Student: The target is a PilZ domain-containing protein from Pseudomonadaceae: MSFHDQQYSEKRDFMRMTMDTSARLSTGDLELDVVCRDLSNQGALVISQQPVTEGATVGLTISSPTPGLQGLQAKGDVVRCEPEDNGQFSIGLRFDSLS

The starting antibody Fv is: VH: QVQLVQSGAEVKKPGASVKVSCKAFGYNFIVFYIHWVRQAPGQGLEWVGWIHIFFDKTNYAQKFQGRVTMTRDTSISTAYMELSRLRSDDTAVYYCARSAPSLSPNNTLAYWGQGTMVTVSS VL: DIQMTQSPSSVSASVGDRVTIACRASQSIDSDLNWYQQRPGKAPQLLIYAASSLQSGVPSRFSGSGSGTDFTLTINSLQPEDFATYYCQQGRSTPLTFGGGTKLEIK

Predicted complex (target, then binder):
Amino acid sequence: MSFHDQQYSEKRDFMRMTMDTSARLSTGDLELDVVCRDLSNQGALVISQQPVTEGATVGLTISSPTPGLQGLQAKGDVVRCEPEDNGQFSIGLRFDSLS
Amino acid sequence: QVQLVQSGAEVKKPGASVKVSCKAFGYNFIVFYIHWVRQAPGQGLEWVGWIHIFFDKTNYAQKFQGRVTMTRDTSISTAYMELSRLRSDDTAVYYCARSAPSLSPNNTLAYWGQGTMVTVSS
Amino acid sequence: DIQMTQSPSSVSASVGDRVTIACRASQSIDSDLNWYQQRPGKAPQLLIYAASSLQSGVPSRFSGSGSGTDFTLTINSLQPEDFATYYCQQGRSTPLTFGGGTKLEIK
């Protein structure tokens, strides 16, 4: 099984569960491209190619897919970071603010 | 405080379409999912699908794929469900419901609209 | 798809009784299980989320337990207003699926 096939399978499963939207996660000096799997007014679930320390303070920026609708900016903390079977990381965020 | 108000009852003939509206009050409309759930007379609850308002992304139960379209208008805080090619077994009360506000339970249906009866008869 | 099996389909009980309703998932859903109450002619209302967490405004006589595949809703000291149909629902994966319902009748 090729690396490409594994990535494709995981992306397909993720898309069937909730949603699959690109976002930017910032923590300290790092800026990461992540996939937003879930988003509410209190937090988000994102998928990252690398881990982020639990307890870290982070920012999350999501561009609006709809013309005229502003994007979202959130600040909060990592409350969970768990490895997934495909080598990616599932990161749970709790928001202090969302705008 | 949180309230979902749905459009009125509809009577349709087989083959027609119906579009049900769900107007949201008392919360930030764009950062929640709206789910649609139906209940045929005397029957249980059946999930139709969801829309995430901000992302304008949808997920439909397979049995409705190709017949249902969920949309929204953020300027009036309103979600819509349109079901086409109606048949008699689509007769049901159709509910909209908002997801819970916490990190985990986006698939928890915390607040429900009053329901919209859709009757399909020849 | 994850099937939810609810039992019993109906139960008759007296005010003050303790009533237990069971719900079984066809595969593990961890704790992603919700309970709803539906009174005749009304929309469902959320009672319990995440298997055991009580929704705001729900009386403490309602409780939920379980994880994995086997779940229970318990009503302690049944009240006349608890006459309703109760549904479990898994929130683990789409399509979201509900149990068949348990109709609670008050003697």

Tutor: All structures and outcomes here are computed predictions, untested by experiment.

Student: Numbering sequentially along each chain, does heavy L109P with light R92Y/L96V improve recognition of the target?

Tutor: Heavy Leu109 in CDR-H3 and light Arg92 and Leu96 in CDR-L3 start without stable target contacts. Predicted recognition is about the same, so the start remains the parent sequence. The pose shifts, light Tyr92 meets target Lys11, and CDR-H3 adds packing, to no apparent benefit.

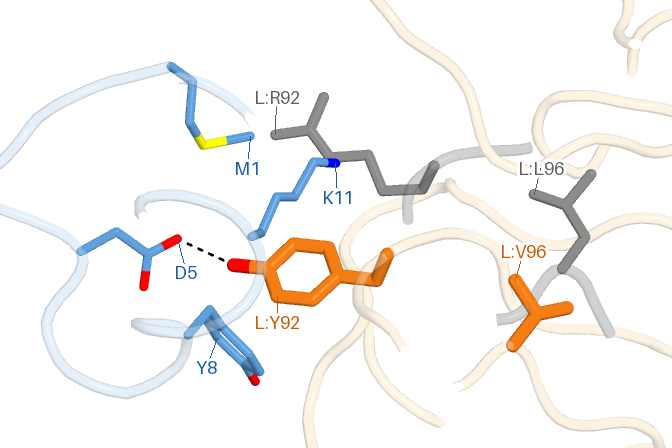
Light R92Y/L96V with target Asp5, Tyr8 and Lys11, showing old side chains in gray, new ones in orange and target residues in blue. Here and below, any dashes link polar atoms that lie close in one sampled model; the description keeps to bonds found in a majority of the models.

Student: Would I regret ordering heavy I30L/S104D with light R92Y?

Tutor: Heavy Ile30 in CDR-H1 rests on target Leu72, heavy Ser104 in CDR-H3 grazes target Asp38, and light Arg92 has no regular partner. No, predicted binding improves greatly, and this becomes the parent sequence.

In a shifted pose, heavy Leu30 meets target Leu69, heavy Asp104 holds no contact, and light Tyr92 brushes target Lys11. Heavy Val31 and His52 gain packing against target Leu39, and Val31 forms a backbone hydrogen bond with target Asn41. That closer fit may explain the gain, but no substitution can be credited alone.

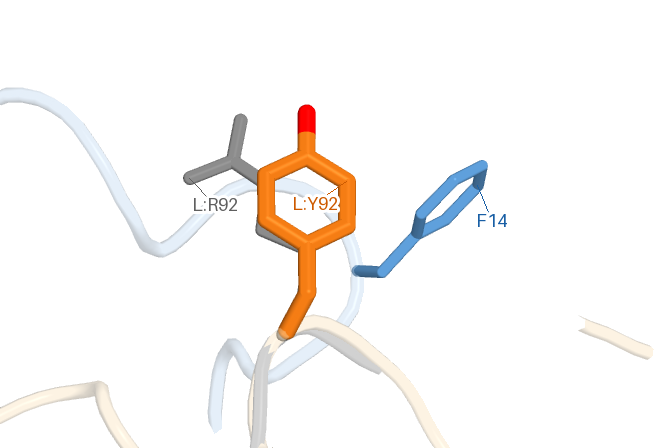
Light R92Y with target Phe14, the old binder laid onto the new pose.

Student: Is heavy N107H a gain or a loss for binding?

Tutor: Heavy Asn107 in CDR-H3 has no lasting target contact. The prediction is a loss. Histidine finds no partner either, but the pose moves. Although heavy Pro105 reaches target Met15, heavy Pro101 loses its backbone hydrogen bonds to target Ser40, Asn41 and Gln42, which probably costs more.

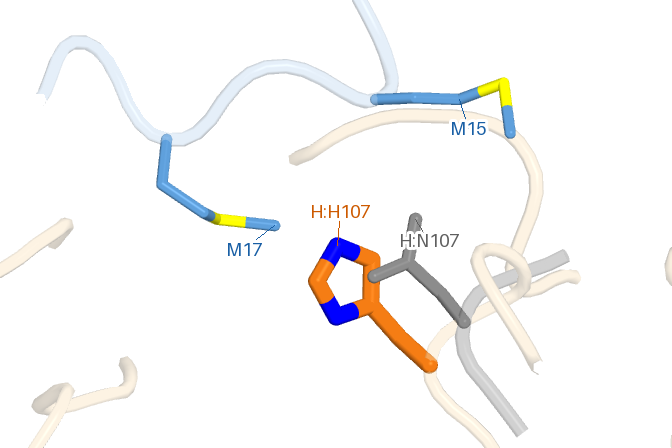
Heavy N107H with target Met15 and Met17.

Student: True or false: with heavy H52F, the antibody binds as well as the parent sequence.

Tutor: Heavy His52 in CDR-H2 lies against target Met19 and Leu39 and hydrogen-bonds to the Leu39 backbone. False: predicted binding is far worse, with no reliable pose. Phenylalanine keeps a ring but lacks the nitrogens for that bond, a likely cause.

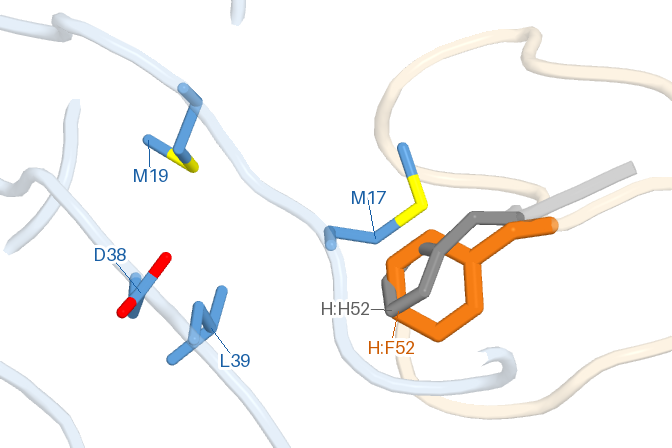
Heavy H52F with target Met19, Asp38 and Leu39.

Student: What does heavy F54H/P101L/P105R do to affinity?

Tutor: Heavy Phe54 in CDR-H2 nestles among target residues including Leu39, Ile62, Pro65, Leu69 and Leu72. In CDR-H3, Pro101 bonds through its backbone to target Ser40, Asn41 and Gln42, while Pro105 touches target Arg12. Predicted affinity falls sharply, and the antibody cannot be placed confidently. Polar histidine may suit that greasy patch poorly, and losing the prolines could reshape CDR-H3, but the effects aren't separated.

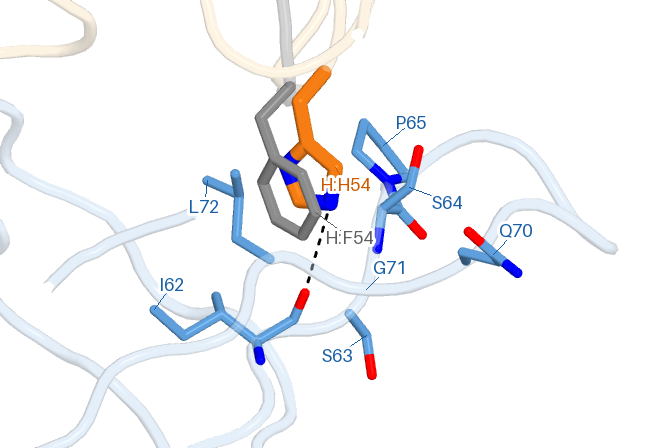
Heavy F54H with target Ile62, Pro65 and Leu72.

Student: Does heavy Y33D/L103D with light S93R improve recognition?

Tutor: Heavy Tyr33 in CDR-H1 touches target Met19 and hydrogen-bonds to target Asp38. Heavy Leu103 in CDR-H3 covers the target strands at Asp38 to Ser40 and Gly43 to Leu45. Light Ser93 in CDR-L3 has no stable contact. No, predicted recognition is much worse, and the pose is uncertain. The aspartates would remove packing and put negative charge near target Asp38, a plausible penalty, though no substitution is isolated.

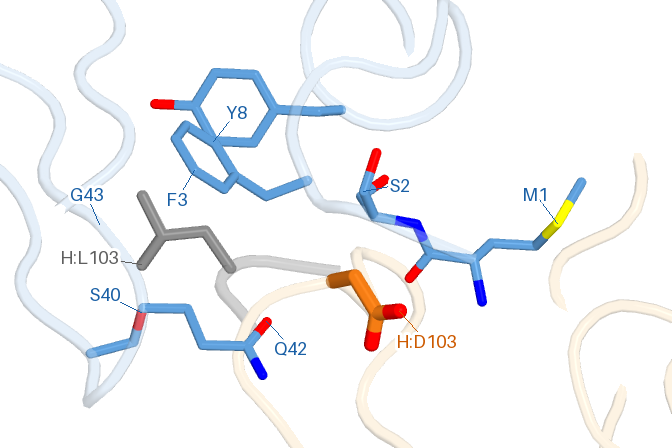
Heavy L103D with target Ser40, Gln42 and Gly43, the variant laid onto the earlier design's pose.

Student: Is heavy N107V with light S53Y/L96M an order I'd regret?

Tutor: Heavy Asn107, light Leu96 and light Ser53 in CDR-L2 all lack persistent target contacts. Probably, since modelled binding gets far worse. Heavy Val107 and light Met96 meet target Met15, light Tyr53 stays unengaged, and heavy Tyr33 bonds to the target's Met17 backbone. However, heavy Val31 loses its bond to target Asn41, and heavy Phe54 and Phe55 lose target Leu39 and Cys36, respectively. The combination seems to trade central contacts for less useful ones.

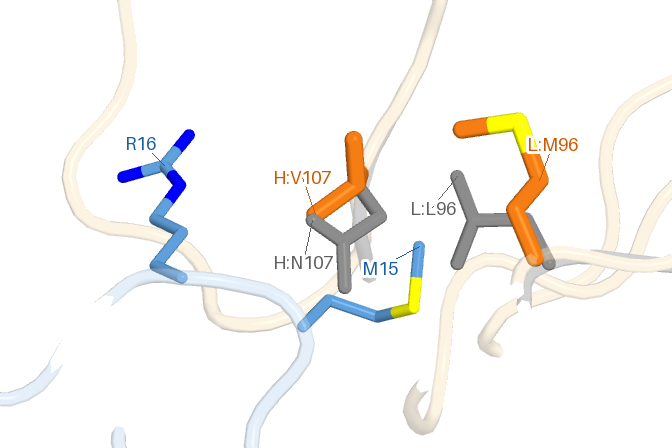
Heavy N107V and light L96M with target Met15 and Arg16.

Student: In your view, is heavy H52A a gain or a loss?

Tutor: Heavy His52 supplies that packing against target Met19 and Leu39, plus the bond to the Leu39 backbone. A large loss is predicted, without a trustworthy pose. Since both alanine and phenylalanine fare badly, this position probably needs histidine's shape and hydrogen bonding together.

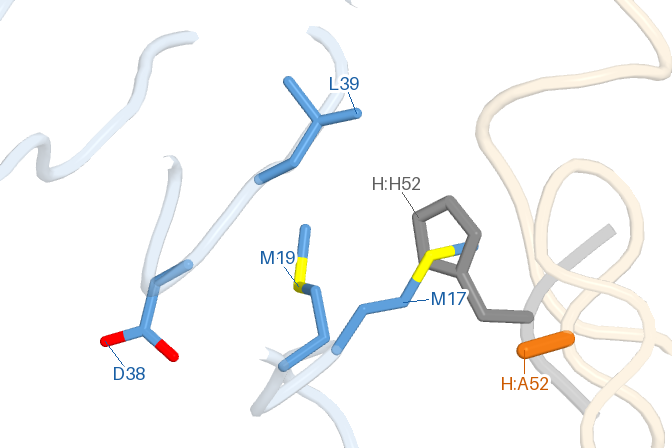
Heavy H52A with target Met19, Asp38 and Leu39.

Student: True or false: heavy V31Y matches the parent sequence for binding.

Tutor: Heavy Val31 in CDR-H1 fits against target Leu39, Ser40, Asn41 and Leu98, bonding backbone to backbone with Asn41. False: it is expected to bind far less well. No dependable pose emerges, but tyrosine may be too bulky to let the backbones meet.

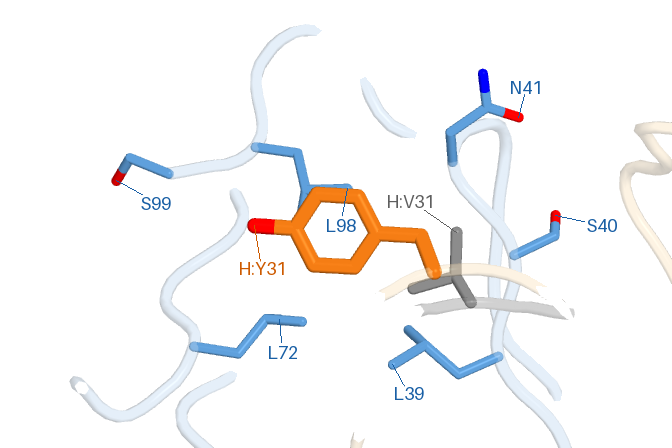
Heavy V31Y with target Leu39, Asn41 and Leu98.

Student: How does heavy P105L affect affinity?

Tutor: Heavy Pro105 leans on target Arg12. The substitution raises predicted affinity and is carried forward. Leucine makes no consistent contact itself, but neighbouring heavy Asn106 gains a hydrogen bond to target Asp38. Removing proline's backbone constraint may allow that reach.

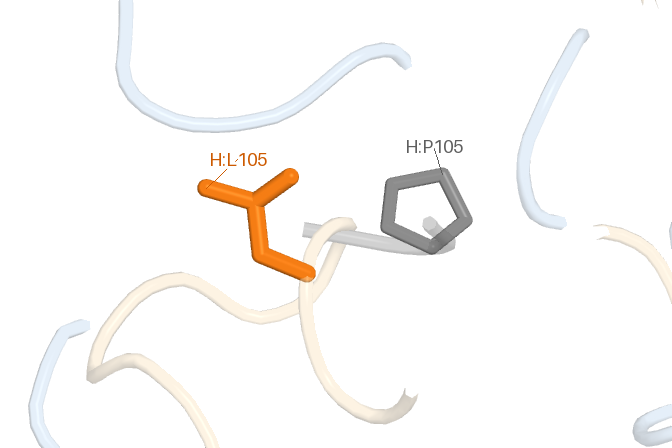
Heavy P105L, the old binder laid onto the new pose.

Student: Does heavy A100G confer better recognition?

Tutor: Heavy Ala100 in CDR-H3 has no regular target partner. Yes, predicted recognition improves, and the substitution joins the parent sequence. Glycine has no partner either, so contacts don't explain this. Its flexibility might help the loop settle.

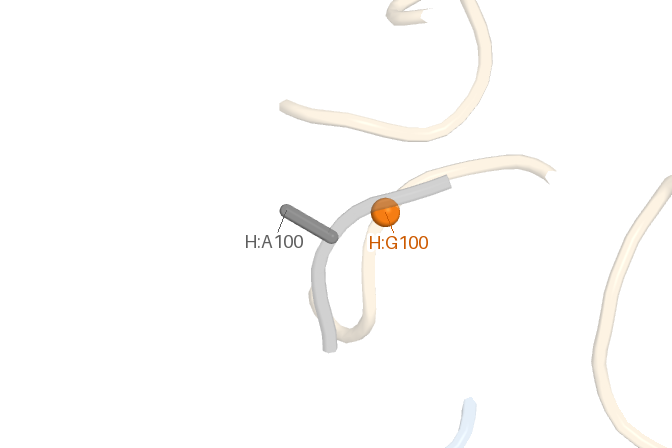
Heavy A100G in close-up.

Student: Would I regret ordering light Y92D?

Tutor: Light Tyr92 now rests against target Lys11. Not really: computed binding is about the same, and the parent sequence stays. Aspartate gives up the contact, while heavy Trp50 picks up target Met17. The tyrosine's packing therefore looks dispensable.

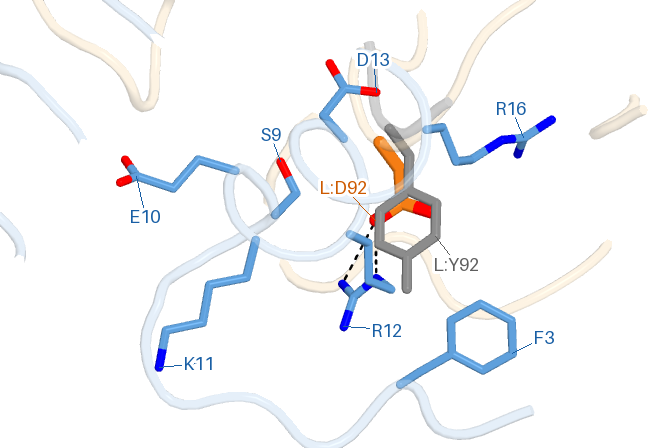
Light Y92D with target Glu10, Lys11 and Arg12.

Student: Is heavy D104E a gain or a loss?

Tutor: Heavy Asp104 has no firm hold on the target. Seemingly neither: predicted binding is level, so aspartate stays. The longer glutamate skims target Ser2 and Arg12, light Asp32 gains a salt bridge to that arginine, and heavy Phe55 loses target Ile62. These changes may cancel out.

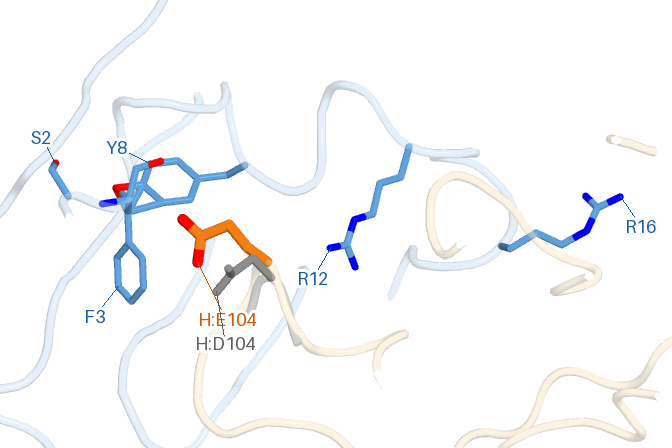
Heavy D104E with target Ser2, Arg12 and Arg16.

Student: True or false: heavy L30W/V31Y with light D32W binds as well as the parent sequence.

Tutor: Heavy Leu30 touches target Leu69, heavy Val31 sits against target Leu39 to Asn41 and Leu98, and light Asp32 in CDR-L1 has no stable contact. False: predicted binding is far weaker, and the placement is unreliable. Heavy V31Y was very damaging alone and could suffice here, leaving the tryptophans' effects unknown.

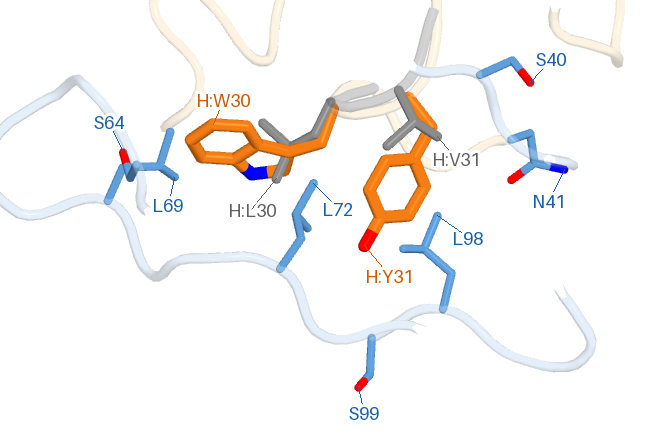
Heavy L30W/V31Y with target Asn41, Leu69 and Leu98, the variant laid onto the earlier design's pose.

Student: What does heavy K57L do to affinity?

Tutor: Heavy Lys57 in CDR-H2 hydrogen-bonds to the target's Thr18 backbone and lies along target Met19. Predicted affinity holds steady, so lysine stays. Heavy Leu57 and Phe55 gain target Met17, while heavy Tyr33 and His52 lose target Met19, apparently an even exchange.

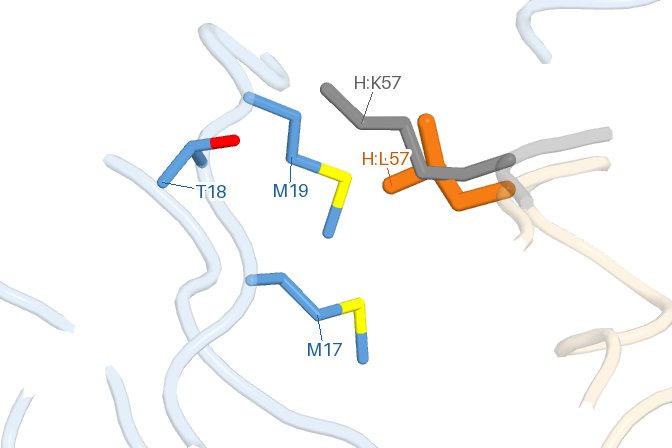
Heavy K57L with target Met17, Thr18 and Met19.

Student: Which variant is best overall?

Tutor: The one carrying heavy I30L/A100G/S104D/P105L and light R92Y, predicted to bind far better than the start: VH: QVQLVQSGAEVKKPGASVKVSCKAFGYNFLVFYIHWVRQAPGQGLEWVGWIHIFFDKTNYAQKFQGRVTMTRDTSISTAYMELSRLRSDDTAVYYCARSGPSLDLNNTLAYWGQGTMVTVSS VL: DIQMTQSPSSVSASVGDRVTIACRASQSIDSDLNWYQQRPGKAPQLLIYAASSLQSGVPSRFSGSGSGTDFTLTINSLQPEDFATYYCQQGYSTPLTFGGGTKLEIK

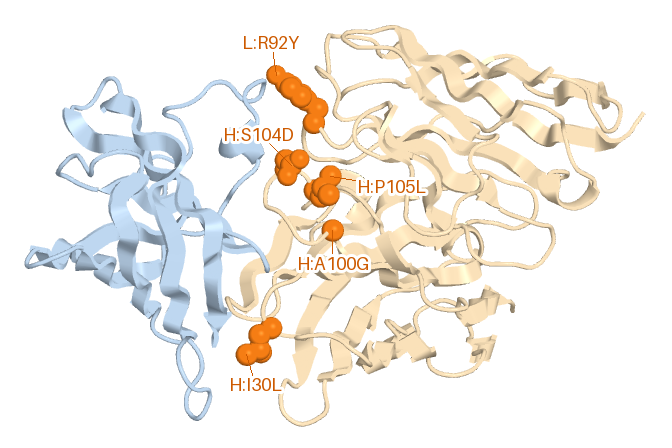
The whole final complex, with the target pale blue, the binder pale orange and side chains that differ from the start as orange spheres.

Student: So what does this target want from a binder?

Tutor: The predictions favor a heavy-chain grip on target Asp38 to Leu45. That means compact valine at heavy 31, hydrogen-bonding histidine at heavy 52, and backbone bonds from heavy Val31 and Pro101. Heavy Tyr33 and Asn106 offer hydrogen bonds to target Asp38, while heavy Phe54, Phe55 and Leu103 supply hydrophobic packing, though none of these was varied alone. In CDR-H3, glycine at 100 and leucine at 105 are favored despite lacking stable contacts. Heavy 57, heavy 104 and light 92 tolerate the alternatives tried.

The predictions argue against bulk at heavy 31, replacing heavy His52 or Asn107, and gaining outlying contacts at the expense of central backbone bonds. More tentatively, they disfavor acidic side chains at heavy 33 and 103 and a polar one at heavy 54.